The starting design was a 91-residue helical minibinder, modelled against a loop-rich surface of N-(5'-phosphoribosyl)anthranilate isomerase from Planctomycetota.

Starting design: MSRRRRRRRRRRKILRILQRQLRILERRLRNSGDRSDRKLLRKLNRLERAVDSKPDPRVILYNFQKFFFYPGRYRRLVRLFRREIRRIFLG

Target: MIRVKICGITTVEDARMASEAGADALGFNFYQQSPRSVSVEMAVQIAHAIPADVVRVGVFVNETVQSIRRVVEQVGLDQVQLHGDEPPEFLANFVDVSLIRAFRCRDEGWGPVQSYLEQCTKQNVTPAAVLLDAYSANSYGGTGHRLDWHMVADRERSIGDMPTLLAGGLNPDNVGDAITIARPTGVDVASGVETEPGIKSKELVTRFVNASRRAFENPQ

Backbone model:
């Protein structure tokens, strides 16, 4: 299982470091407006420089099918994360690729995610996993609102056995509690292990991976 | 020989390659001590049944789409599955 994903990798040095720290997957952001974006050319260099057993995930926001498929082939991506507004019918273009469908979670409730997955089933498509991104919920006026981790723990009633990545506002100090409370399939982090956007801290990445693995190994 | 008959023979050859690869991965998952590999094994068994019985492209593709969070140690085999799936259903 993919337990720990480090997203927003932009350099070969950070990719090697995150792999050595024990990350199961690395995320490459191909949305050029992101401060964590990476060029296809750099992503190719990174993919050649990391161990064969590290999963390569490409992150896209409202890109064309043709562009996504070209990047998958050029970089050697294992999985595609759709982080935009891609409708259920868009998934039919990638039946031969493992898909992560990311949702921005604001208030509460499984309604939007459940409705999306029901439409996928009606159209004979499915993502392989969902990612719950609580970033928008954490940006209100100096007060951090987090995704309710207890709601994530109770997800089976709403989305069944769908593998679920917990993301948004995670860092080395809170990821252990997040895993213990939410019991996600895995965790994803970007800014919570950075010194600046797109530049990872070896100390923070190492602490994040260690705290995450410790919590997954000692479920309570 | 007709084009249709040639296409069916090619498709059967590709399906046999896929079946062989799935059995290799199944053996590795059965011999694994990792609890999470048991969940992956159940998903793989559904995919194997879809390929082995009356192969229906939609059933095979649906079960392949659900095959996710494979550990990096299986990455190479999963890339081969993806290639064979493309040859059967997209090319």
């Amino acid at each position: 299982m993919i337990r720990v994903k480090i997203c927003g990798i932009t350099t070969v040095e950070d990719a090697r470091m995150a792999s050595e720290a024990g990350a199961d997957a690395l995320g490459f952001n191909f949305y050029q407006q992101s401060p964590r974006s990476v060029s296809v050319e750099m992503a190719v260099q990174i993919a050649h420089a990391i161990p064969a057993d590290v999963v390569r995930v490409g992150v896209f926001v409202n890109e064309t099918v043709q562009s996504i498929r070209r990047v998958v082939e050029q970089v050697g991506l294992d999985q595609v994360q759709l982080h935009g507004d891609e409708p259920p019918e868009f998934l039919a273009n990638f039946v031969d690729v493992s898909l992560i469908r990311a949702f921005r979670c604001r208030d509460e409730g499984w309604g939007p995610v459940q409705s999306y997955l029901e439409q996928c089933t009606k159209q004979n498509v499915t993502p392989a996993a969902v990612l719950l991104d609580a970033y928008s919920a954490n940006s209100y006026g100096g007060t951090g609102h987090r995704l309710d981790w207890h709601m994530v723990a109770d997800r089976e009633r709403s989305i069944g056995d769908m593998p679920t990545l917990l993301a948004g506002g995670l860092n080395p100090d809170n990821v252990g509690d997040a895993i213990t409370i939410a019991r996600p399939t895995g965790v994803d982090v970007a800014s919570g292990v950075e010194t600046e956007p797109g530049i990872k801290s070896k100390e923070l990445v190492t602490r994040f991976v260690n705290a995450s693995r410790r919590a997954f190994e000692n479920p309570q | 020989m007709s084009r249709r008959r040639r296409r069916r023979r090619r498709r059967r050859k590709i399906l046999r390659i896929l079946q062989r690869q799935l059995r290799i991965l199944e053996r590795r998952l059965r011999n694994s001590g990792d609890r999470s590999d048991r969940k992956l094994l159940r998903k793989l068994n559904r995919l194997e049944r879809a390929v082995d019985s009356k192969p229906d492209p939609r059933v095979i593709l649906y079960n392949f789409q659900k095959f996710f969070f494979y550990p990096g140690r299986y990455r190479r085999l999963v890339r081969l599955f993806r290639r064979e799936i493309r040859r059967i259903f997209l090319g």

All structures and outcomes here were computed rather than measured, so they are plausible but untested.

The binder's third helix laid Leu61, Tyr62, Phe64 and Gln65 across target Val95, Asp96 and Thr126. In the following loop, Phe68 met target Ser98, while Phe69 occupied a largely hydrophobic patch formed by target Met1, Ile2, Ala129, Pro163, Leu165 and Thr185. The fourth helix supplied salt bridges, from Arg75 and Arg79 to target Asp78 and from Arg86 to target Asp96.

## Round 1: L61F and F68I

Together, the binder substitutions L61F and F68I ranked worse than the starting design, which remained the incumbent. Leu61 had rested against target Val95 and Phe68 against target Ser98. The altered binder could not be placed reliably, and neither substitution could be blamed individually.

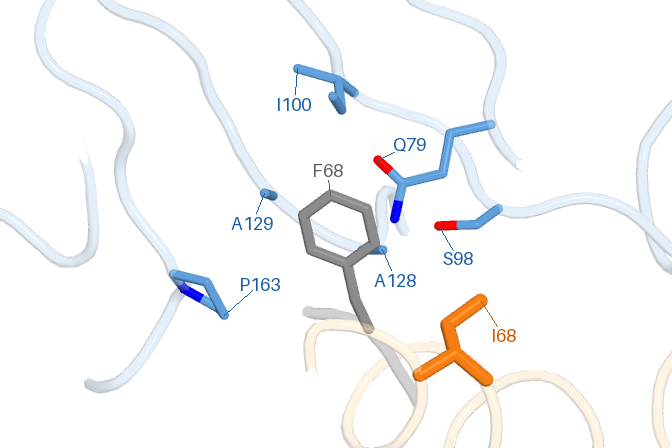
F68I is shown near target Ser98, Ala128 and Ala129, with the old side chain gray, the new one orange and target residues blue. These views use one predicted model apiece and draw its polar contacts as dashes; the text counts only contacts that most of the models share.

## Round 2: Q65H and F68W

Pairing Q65H with F68W gave a poorer predicted binder. Gln65 had spanned target Val95 and Thr126, with Phe68 on target Ser98. Both replacements brought bulkier shapes that may have crowded the interface, but no dependable arrangement emerged to confirm this.

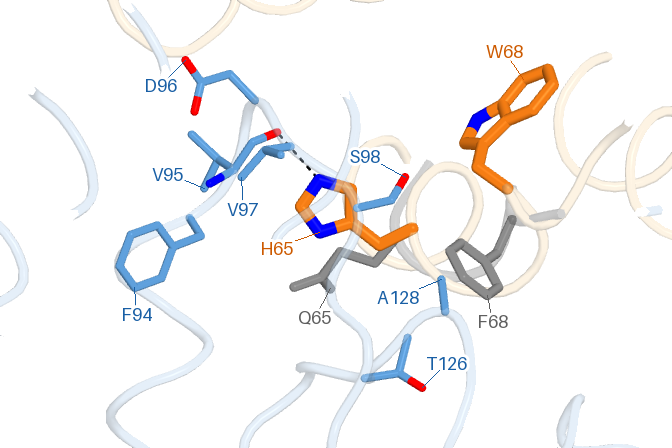
Q65H and F68W appear with target Val95, Ser98 and Thr126.

## Round 3: I85L

I85L left the ranking about the same and was not kept. Ile85, in the fourth helix, had leaned on target Asp96, whereas leucine found no consistent partner. Binder Arg75 gained a hydrogen bond to the backbone of target Gly76. The isoleucine contact appeared dispensable.

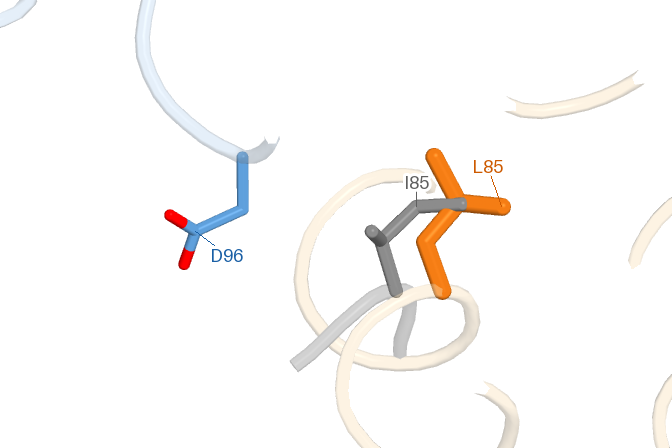
I85L is shown beside target Asp96.

## Round 4: F64L and I85L

The design carrying F64L and I85L ranked worse. Both original side chains had contacted target Asp96, and the new complex was too uncertain to interpret. Since I85L alone had been neutral, suspicion fell on losing the Phe64 ring, or on the combination.

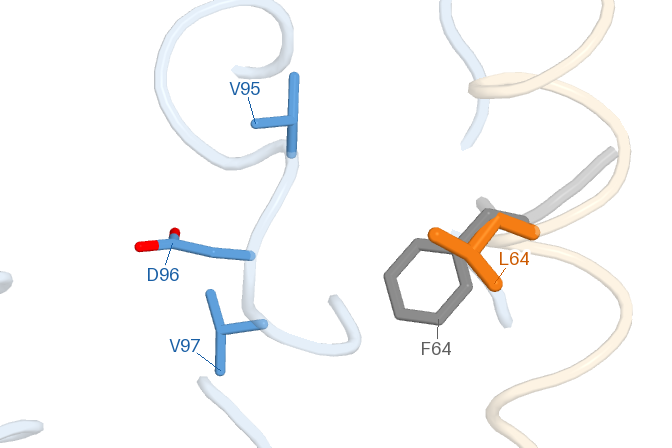
F64L is drawn with target Val95, Asp96 and Val97.

## Round 5: K43H

K43H produced a poorer predicted binder. Lys43, in the second helix, had only grazed target Pro163, yet the histidine variant had no convincing placement. So faint a contact did not explain the loss.

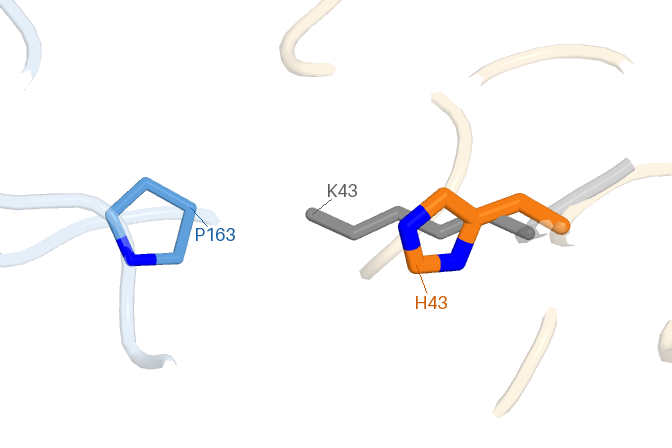
K43H appears next to target Pro163.

## Round 6: S36D

With S36D the design ranked better and became the incumbent. Ser36, in the second helix, had sat against target Met1. Aspartate preserved that contact and added a salt bridge to target Arg3, the likely source of the gain, since serine offered that positive side chain no opposite charge. Elsewhere, binder Gln65 gained a hydrogen bond to the backbone of target Leu91, and binder Leu90 left target Asp96.

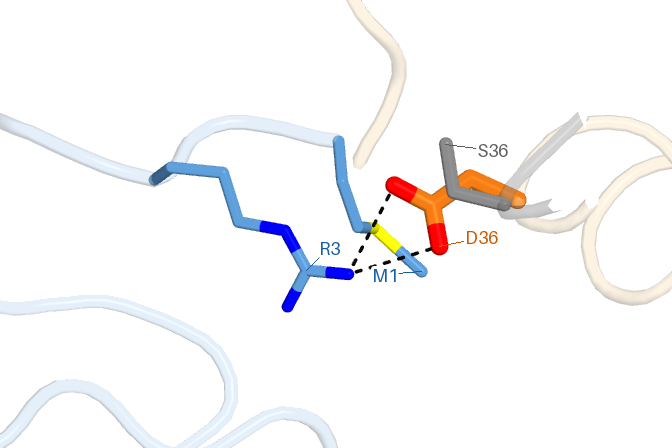
S36D is shown with target Met1 and Arg3.

## Round 7: Y70F

Y70F made no appreciable difference to the ranking and was set aside. In the binder's loop, Tyr70 had brushed target Ile2, Val55, Asp78 and Gln79. Phenylalanine retained only the light hydrophobic contacts, while binder Leu90 returned to target Asp96. The hydroxyl seemed to contribute little.

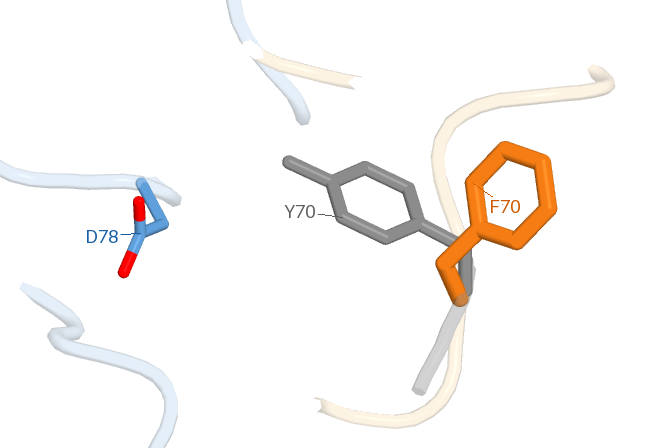
Y70F is drawn beside target Asp78.

## Round 8: Y62R

Y62R ranked far worse than the incumbent. Tyr62 had lain along target Asn124, Val125 and Thr126, and with arginine the binder's position became uncertain. A flat aromatic ring probably covered this target loop in a way that a flexible, charged chain could not.

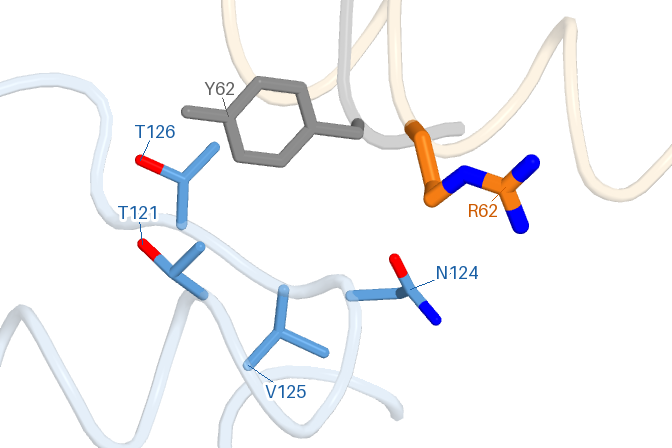
Y62R appears with target Thr121, Asn124, Val125 and Thr126.

## Round 9: L61F

On its own, L61F ranked about level with the incumbent and was not adopted. Leucine had contacted target Val95, and phenylalanine also reached target Ala92 and Phe94. There was evidently room for a larger hydrophobic group, but the extra contact brought no advantage.

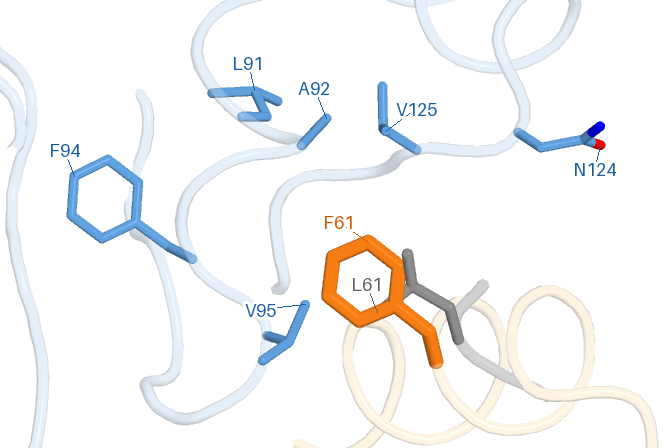
L61F is shown among target Ala92, Phe94 and Val95.

## Round 10: Y70W

A far poorer predicted binder came from Y70W. Tyr70 had fitted lightly beside target Ile2, Val55, Asp78 and Gln79, while the tryptophan variant yielded no trustworthy complex. Given that phenylalanine had been tolerated, the double ring was plausibly too large for the site or for the loop's shape.

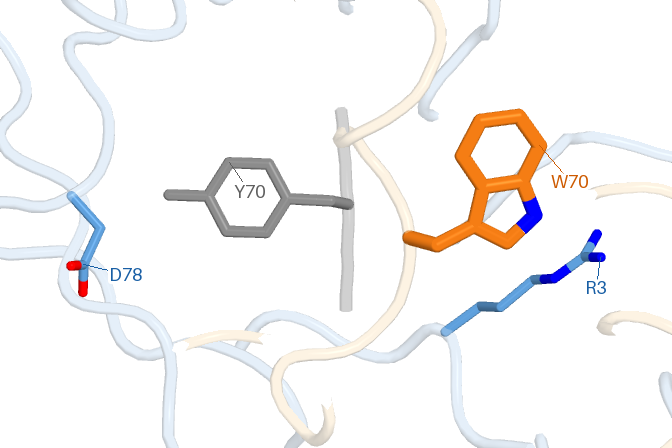
Y70W is drawn with target Arg3 and Asp78.

## Round 11: R73Q

After R73Q, the design ranked far worse. Arg73, in the binder's loop, had only skimmed target Asp53, and the glutamine variant could not be positioned with confidence. Losing a longer-range attraction to that acidic residue may have mattered, but the contacts did not account for so large a drop.

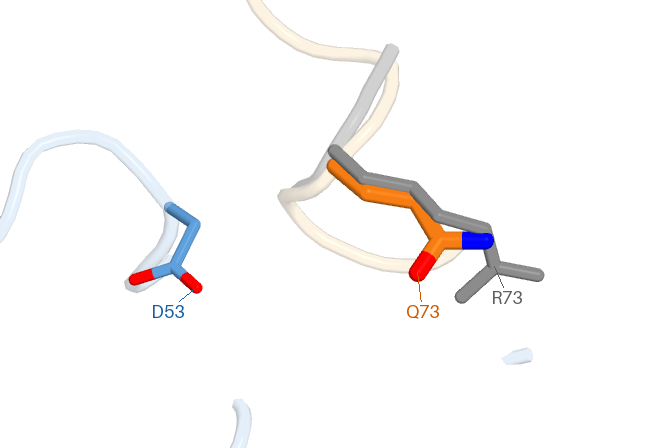
R73Q appears beside target Asp53.

## Round 12: R82Q

R82Q gave a better predicted binder and joined S36D in the incumbent. Arg82, in the fourth helix, had pressed against target Asp96 and hydrogen-bonded to its backbone. Glutamine kept only the hydrogen bond. Binder Gln65 also lost its bond to target Leu91 and its contact with target Val125. A shorter, neutral side chain apparently sufficed for the backbone interaction, although these changes did not explain the improvement.

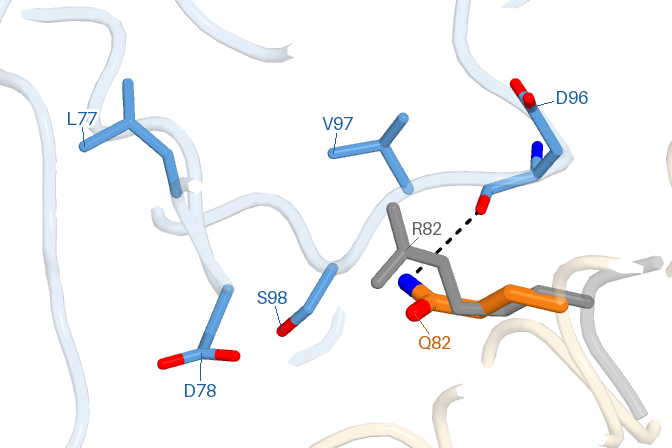
R82Q is shown with target Leu77, Asp78 and Asp96.

## Round 13: F69W and L90H

Combining F69W and L90H made the design rank far worse. Tryptophan stayed in the patch that Phe69 had filled, gaining target Ile100 but losing target Ala128 and Thr185. Near the binder's end, Leu90 had rested on target Asp96, whereas histidine merely grazed target Val95. A poorer fit of the larger ring was plausible, but neither substitution was tested alone.

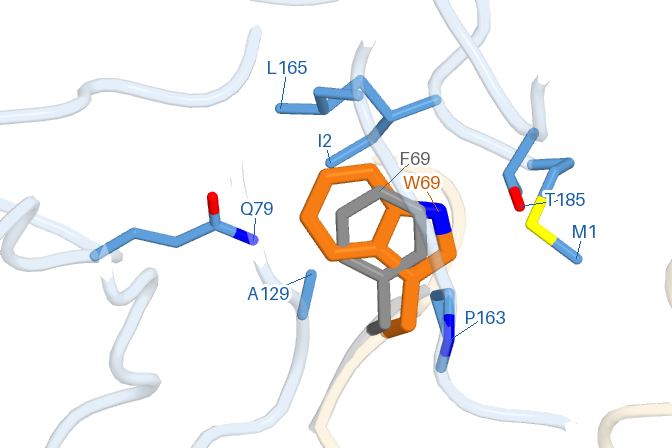
F69W is drawn among target Met1, Ile2, Ala129, Pro163, Leu165 and Thr185.

## Round 14: F64Y and I85S

The variant with F64Y and I85S was a far poorer predicted binder. Tyr64, like Phe64 in the incumbent, made only glancing contact with target Val95. Ile85 had had no stable partner, and serine just reached target Val95 and Asp96. These contacts explained little. Both substitutions added polarity, which might have disturbed packing between the binder's own helices.

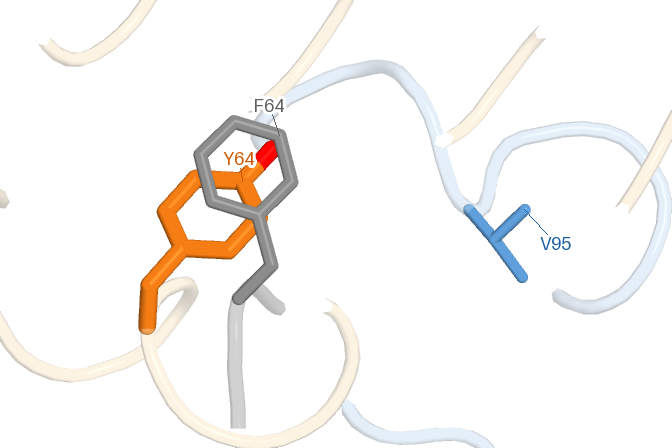
F64Y appears next to target Val95.

## Round 15: Y70S

Y70S ranked worse. Serine still lightly touched target Ile2 and Val55, and exchanged target Asp78 for Gln79. Binder Phe69 also picked up target Gln79, while binder Gln82 traded its hydrogen bond to target Asp96 for simple packing. With the phenylalanine and tryptophan results, this suggested that a single aromatic ring best supported the loop.

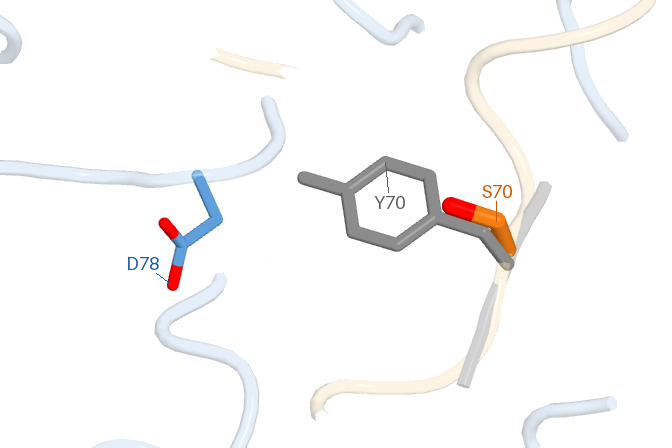
Y70S is shown beside target Asp78.

## Round 16: Y62Q

Introducing Y62Q yielded a poorer predicted binder. Where tyrosine had covered target Asn124, Val125 and Thr126, glutamine reached only Asn124. Binder Gln65 lost target Val95, and binder Gln82 moved its hydrogen bond from target Asp96 to Ser98. As with arginine, a flexible polar chain seemed unable to replace the ring's broad surface.

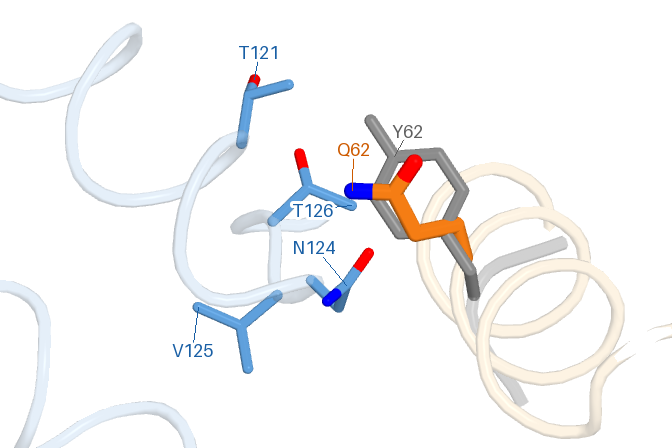
Y62Q is drawn with target Thr121, Asn124, Val125 and Thr126.

## Round 17: P57A and F68I

P57A and F68I together ranked better, and both were kept. Neither proline nor alanine at binder position 57 contacted the target consistently. Ile68 gave up the phenylalanine's contact with target Asp96 but stayed against Val97 and Ser98, keeping the backbone hydrogen bond to the latter.

The third helix also engaged more fully: Arg58 met target Asn124, Tyr62 reached target Thr121, and Gln65 hydrogen-bonded to the backbone of target Asn124. Either removing the proline or shrinking the loop residue could have let the helix settle. F68I had also been in a losing pair in round 1, so neither substitution could take sole credit.

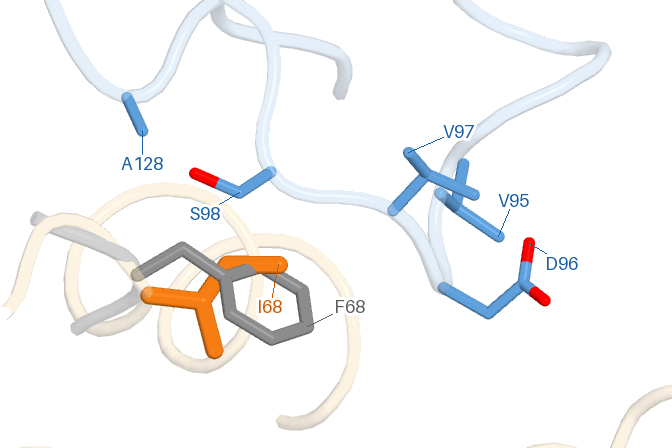
F68I appears with target Asp96, Val97 and Ser98.

## The final design

The best design carried S36D, P57A, F68I and R82Q. It ranked far better than the start, and its interface was predicted with confidence.

Final design: MSRRRRRRRRRRKILRILQRQLRILERRLRNSGDRDDRKLLRKLNRLERAVDSKPDARVILYNFQKFIFYPGRYRRLVRLFQREIRRIFLG

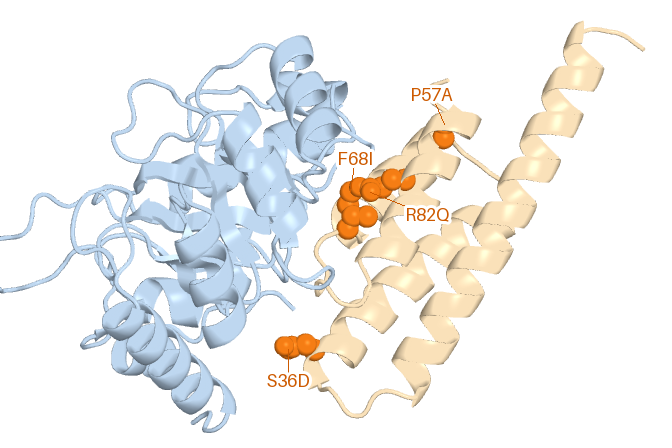
The whole final complex shows the target in pale blue and the binder in pale orange, with side chains that differ from the start as orange spheres.

## What the target wanted

The predictions favored a hydrophobic and aromatic center flanked by complementary charges. Binder Phe69 filled the patch around target Ile2, Pro163 and Leu165. Tyr62 covered target Asn124 to Thr126 and hydrogen-bonded to Thr121, while Gln65 bonded to the backbone of the same target loop. Binder position 61 accepted leucine or phenylalanine, and position 70 preferred tyrosine or phenylalanine. Isoleucine at 68, against target Ser98, was favored in company with alanine at 57.

Around this center, the models preferred aspartate at binder position 36, facing target Arg3, and glutamine at 82, facing the backbone of target Asp96. Binder Arg75, Arg79 and Arg86 retained their salt bridges to target Asp78 or Asp96, and Arg46 paired with target Asp161, though none of these four was varied.

The predictions argued against flexible polar replacements for binder Tyr62, a much larger or smaller residue at 70, and the substitutions K43H and R73Q, despite the sparse contacts at those two sites. Tryptophan at 68 or 69, histidine at 65 or 90, serine at 85 and replacements for Phe64 were disfavored only as members of pairs, leaving their individual costs uncertain.